Editing a minibinder against a phage tail protein

The target is a phage tail protein from Leptospiraceae, possibly a single domain of it: MPDKIFDLDQLTVNFIVDGAPIDGSAGLVIDGDFLKIAKETAEETKTRKGTKGESYTVLSVEDNIRNVEISYLPGSSMIPVLQAIRQNKKSFGLAITNNSSPKYKFFAPSCTIADEPETVVNGKDGFKDYMFKIRCSDSDQIWSE

The starting design is a 64-residue minibinder: SKENIEEIVDALEDFVPIFKDDDDKKEFIRYLLYMLYQMLPYANDEIAPKIKKLIAEIKKILNQ

Every structure and every effect on binding described here is a computer prediction, not a measurement.

We begin with I8→V in the binder's first helix, where isoleucine rests against the target's N14, I16 and P21. The edit is predicted to be harmless. Valine reaches the same residues, which suggests that the extra carbon matters little. With nothing gained, the starting design remains the incumbent, our best so far.

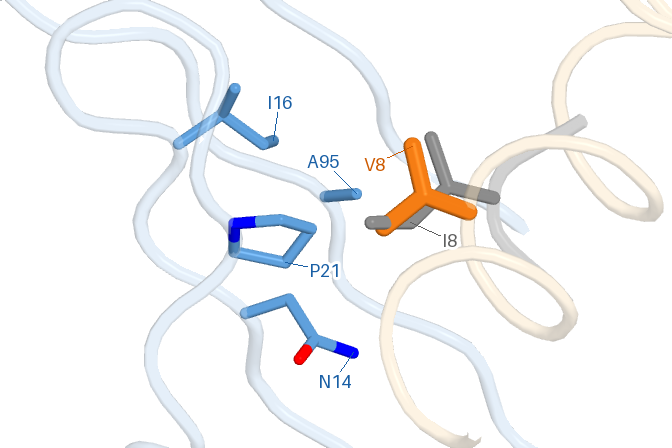
I8→V beside the target's N14, I16, P21 and A95, with the old side chain gray, the new one orange and target residues blue. Only one of the repeated predictions is pictured each time, with dashes for its possible hydrogen bonds; only those that persist from model to model count as bonds in the text.

Next comes L12→H, one turn along, replacing a leucine that lies against the target's F107. The variant underperforms badly in silico, and no reliable bound structure emerges. A polar ring is probably a poor partner for this greasy spot. Leucine stays.

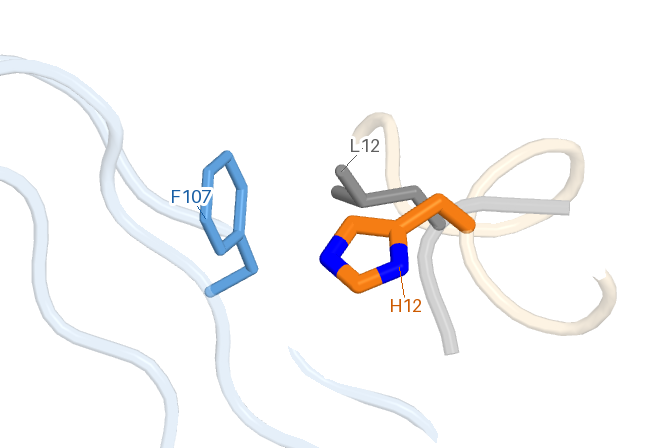
L12→H near the target's F107, with the variant overlaid on the earlier pose.

Round three combines I8→F, F15→I and F28→H. I8 touches the target's N14, I16 and P21; F15 spans K105 to F107 and D140 to I142; and F28, in the second helix, meets F107, P109, D138 and S139. The set is predicted to be very harmful and is dropped. The binder has no convincing placement, perhaps because both phenylalanines beside the target's F107 are gone, but we cannot single out an edit.

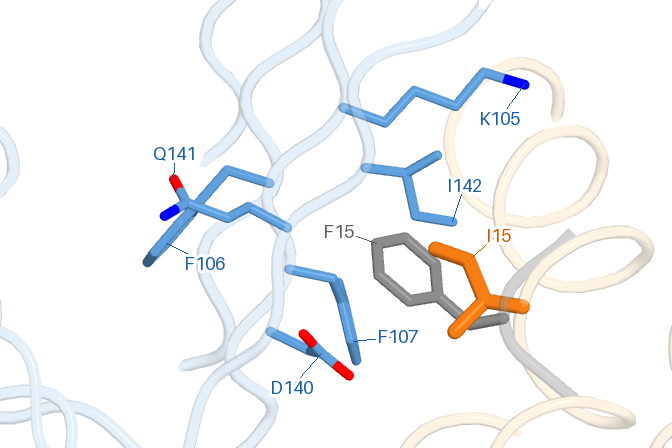
F15→I overlaid on the earlier pose, with the target's K105 to F107 and D140 to I142.

Now take F19→D, at a first-helix position that only grazes the target's D140. This is computed to be favorable and becomes the incumbent. Aspartate makes no lasting contact itself. Elsewhere, the binder's F28 picks up the target's D140, while its N4, E7 and I18 lose contacts. None of this clearly explains the gain.

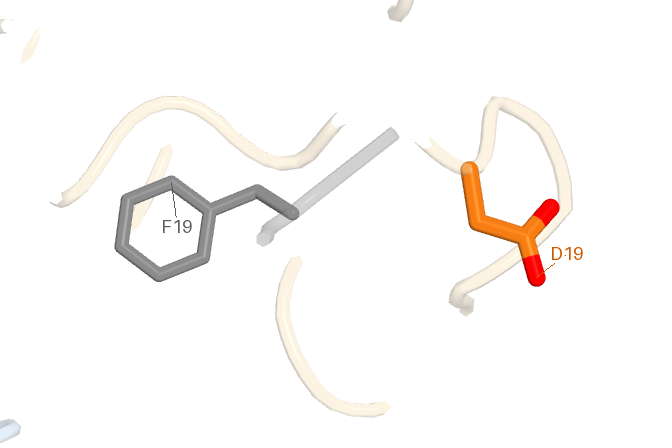
F19→D with the old binder overlaid on the new pose and no target residue near enough to draw.

In the second helix we try Y42→H, where tyrosine lies over the target's G19 and A20. The predicted effect is neutral. Histidine keeps that packing and adds a hydrogen bond to the backbone of the target's D18, apparently to no net benefit, so we keep tyrosine.

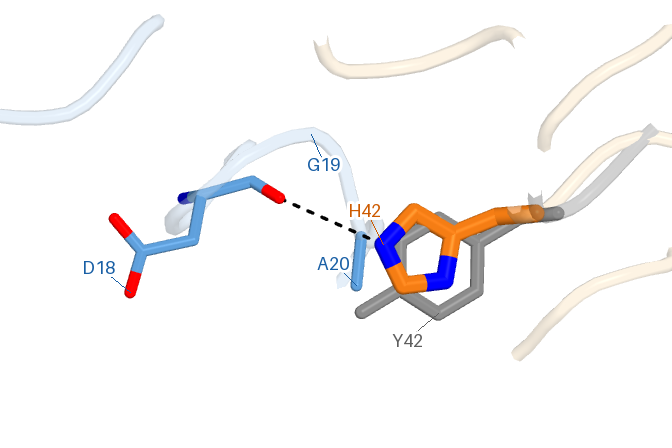
Y42→H beside the target's D18, G19 and A20.

Back in the first helix, A11→M replaces an alanine that scarcely reaches the target's T97 and K105. The edit is expected to help, and we carry it forward. Methionine settles against the target's A95 and K105, so its long, flexible side chain probably fills space that alanine leaves empty.

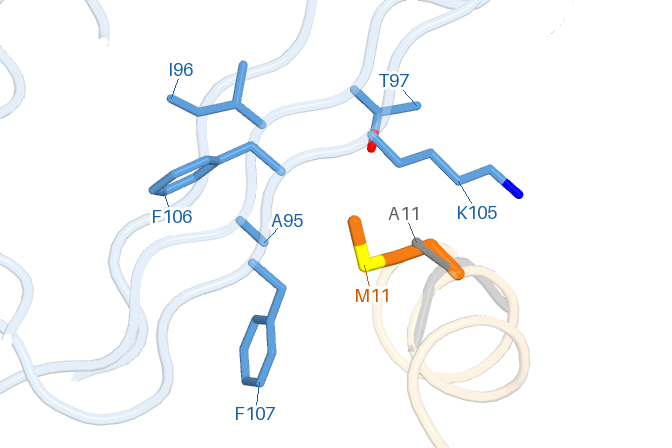
A11→M with the target's A95 to T97 and K105 to F107.

Round seven brings N4→S, L12→W and L32→K. N4 hydrogen-bonds to the target's N14 and touches P21, while both leucines contact F107. The combination is expected to hurt severely, and we discard it. No dependable complex is found. Burying lysine's charge or crowding in tryptophan could each be costly, though the edits are not tested separately.

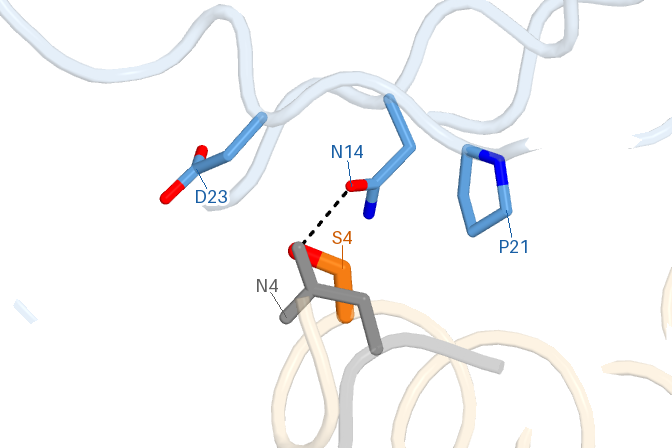
N4→S near the target's N14, P21 and D23.

We return to position 19 with D19→Y, replacing the aspartate that has no stable partner. This variant is predicted to bind more weakly, so aspartate stays. Yet tyrosine hydrogen-bonds to the target's D140 and packs against it, and the binder's N4, I18 and K25 gain contacts too. The contacts leave the loss unexplained: a busier interface need not be a better one.

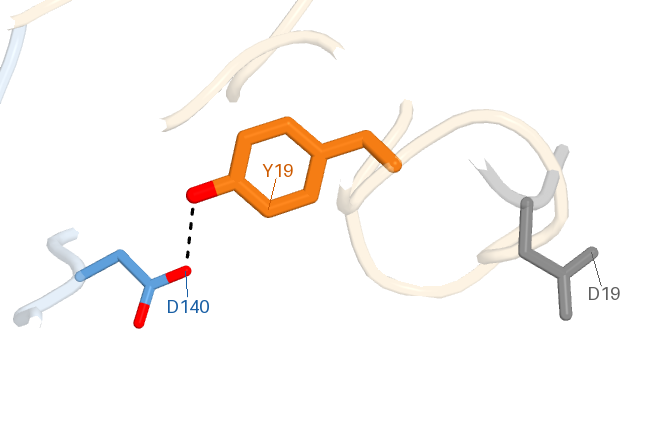
D19→Y near the target's D140, with the old binder overlaid on the new pose.

Round nine retries I8→V on the current incumbent, whose isoleucine still meets the target's N14, I16 and P21. Again it is predicted to be harmless, with the same partners retained. Either branched side chain seems adequate, and isoleucine remains.

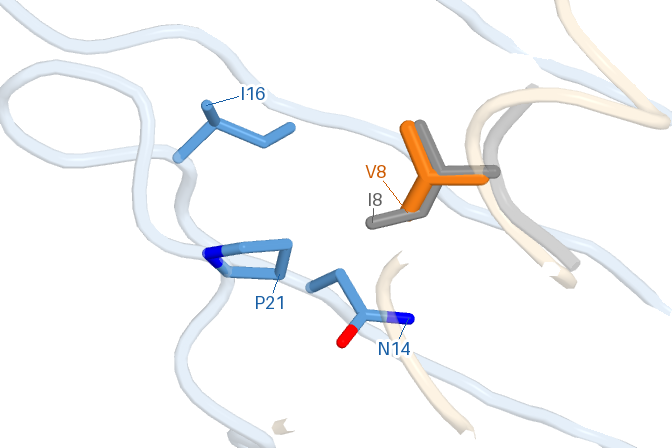
I8→V against the target's N14, I16 and P21.

Consider F28→W, where phenylalanine covers the target's F107, P109 and D138 to D140. Tryptophan underperforms in silico and is set aside. It touches exactly the same residues, so the contacts offer no explanation; the larger ring may simply fit less comfortably.

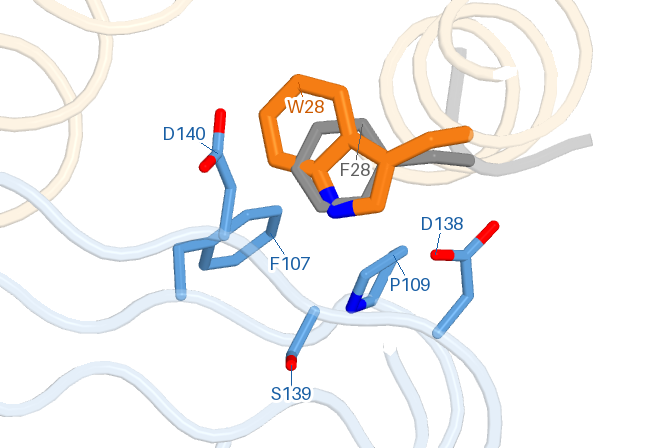
F28→W with the target's F107, P109 and D138 to D140.

Y42→H also comes around again, with tyrosine still over the target's G19 and A20. It is expected neither to help nor to hurt. Histidine holds those contacts, this time without the hydrogen bond, and the binder's M39 loses the target's I16. Either ring seems to serve, and the incumbent stands.

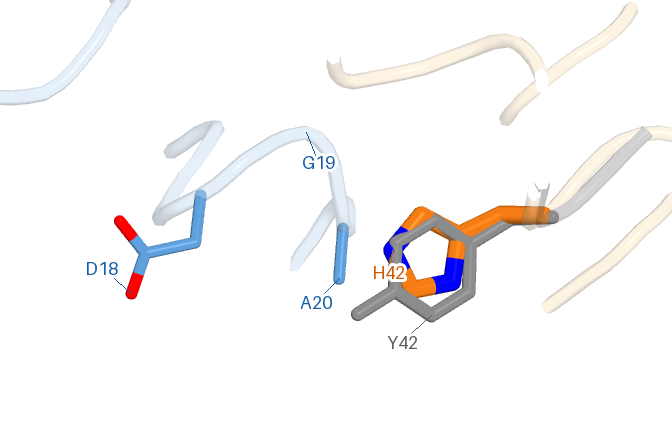
Y42→H alongside the target's D18, G19 and A20.

Round twelve is F15→L, at the ring that bridges the target's K105 to F107 and D140 to I142. Binding is predicted to be far weaker. Leucine keeps F107, D140 and I142 but lets go of K105, F106 and Q141. Being hydrophobic is evidently not enough: the site likely needs a broad, flat ring to span both strands. We retain phenylalanine.

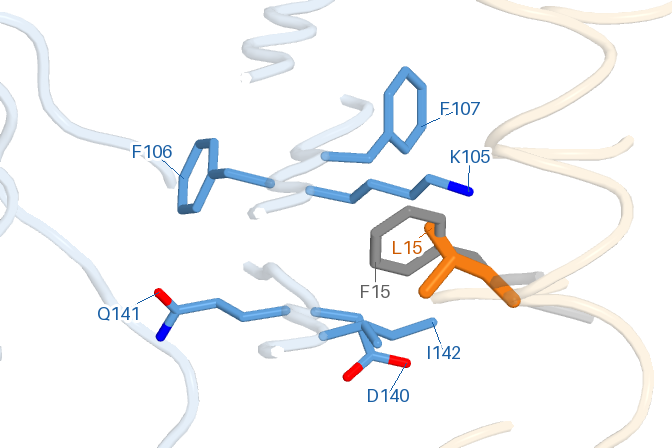
F15→L among the target's K105 to F107 and D140 to I142.

Then comes F28→Y, adding a hydroxyl to the ring that sits on the target's F107, P109 and D138 to D140. The edit is computed to be unfavorable and is not kept. Tyrosine loses S139 and D140. Together with the tryptophan result, this suggests a site with little room for more than phenylalanine.

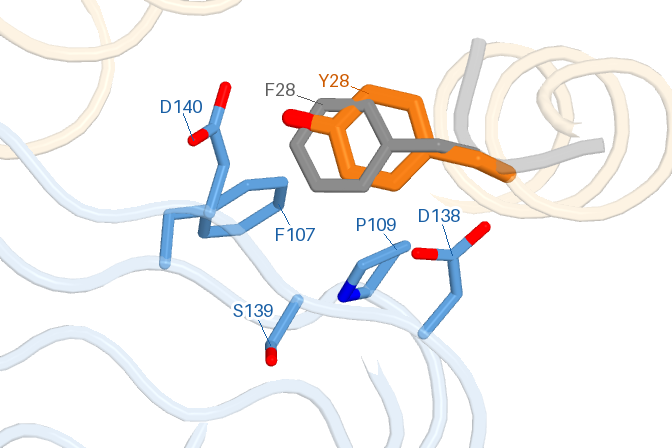
F28→Y beside the target's F107, P109 and D138 to D140.

Round fourteen joins N4→P, L12→F and D19→Y. Beforehand, N4 hydrogen-bonds to the target's N14 and touches P21, L12 lies on F107, and D19 has no regular contact. The trio outperforms the incumbent in silico, and all three edits go forward. P4 spreads across the target's N14 and P21 to D23, F12 stays on F107, and Y19 hydrogen-bonds to D140. Proline is often tolerated near the start of a helix, and phenylalanine may offer ring-to-ring packing. Since D19→Y alone is predicted to hurt, the gain plausibly comes from the other edits or from the combination.

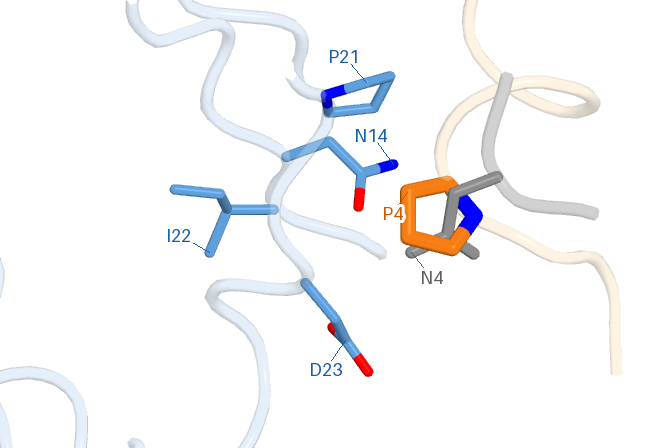
N4→P with the target's N14 and P21 to D23.

We follow with D10→E, I18→E and Q38→R. D10 brushes the target's K105, I18 leans on I142, and Q38 only just reaches D18 and G19. Predicted binding is about unchanged, so the incumbent holds. E10 and E18 keep their predecessors' partners, and R38 packs against the target's D18 and hydrogen-bonds to its backbone. The binder's Y19 and Y31 gain contacts while F28 loses some, so the effects may cancel.

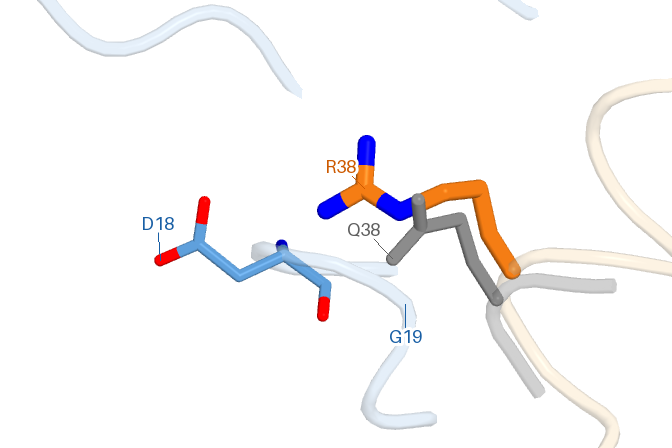
Q38→R beside the target's D18 and G19.

Now we try P4→Y, Y19→R and K25→M. P4 covers the target's N14 and P21 to D23, Y19 hydrogen-bonds to D140, and K25, in a binder loop, forms a salt bridge with that same aspartate. The set is predicted to be harmful, and we drop it. Y4 gains a hydrogen bond to the target's D23 but loses N14 and I22. R19 takes over the salt bridge while M25 merely packs against D140, and the binder's M35 and M39 shed some contacts. Lost packing may outweigh the new bonds, but no edit is isolated.

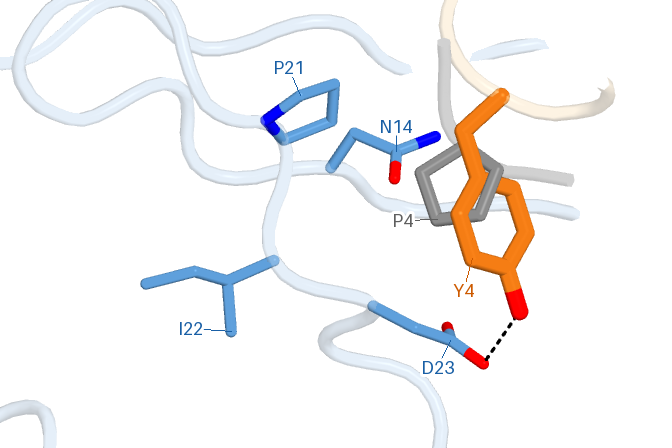
P4→Y near the target's N14 and P21 to D23.

The best design overall is therefore the one from round fourteen, which differs from the start by N4→P, A11→M, L12→F and F19→Y. It is predicted to bind far more tightly than the starting design, with a confidently modelled interface.

Its sequence is: SKEPIEEIVDMFEDFVPIYKDDDDKKEFIRYLLYMLYQMLPYANDEIAPKIKKLIAEIKKILNQ

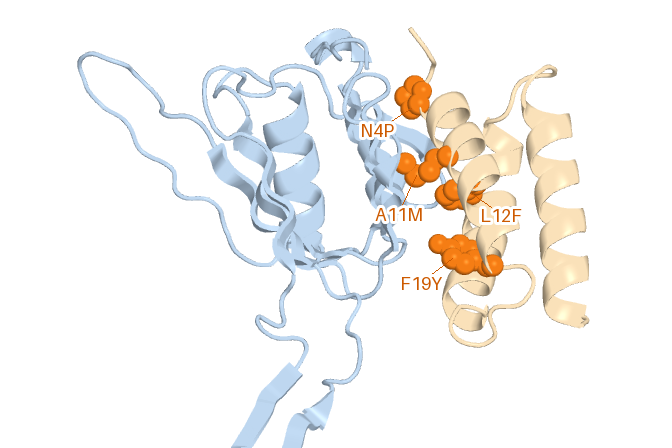
The final complex, with the target pale blue, the binder pale orange and side chains that differ from the start shown as orange spheres.

So what does this target want? The predictions favor a hydrophobic cluster around its F107, built from the binder's M11, F12, F15, F28, L32 and M35. Phenylalanine is preferred at binder position 15 over leucine, and at 28 over tryptophan or tyrosine. Position 11 favors methionine's reach over alanine, and 12 accepts leucine or, in the final combination, phenylalanine.

Toward the target's I16 and P21, the predictions allow isoleucine or valine at binder position 8 and tyrosine or histidine at 42, while proline at 4 belongs to the best combination. At the rim, the binder's D14 and K25 pair with the target's K105 and D140, though neither salt bridge is tested alone, and position 19 seems to depend on context. The predictions argue against polar or charged side chains beside the target's F107, against resizing the key phenylalanines, and against treating an extra hydrogen bond as a gain in itself.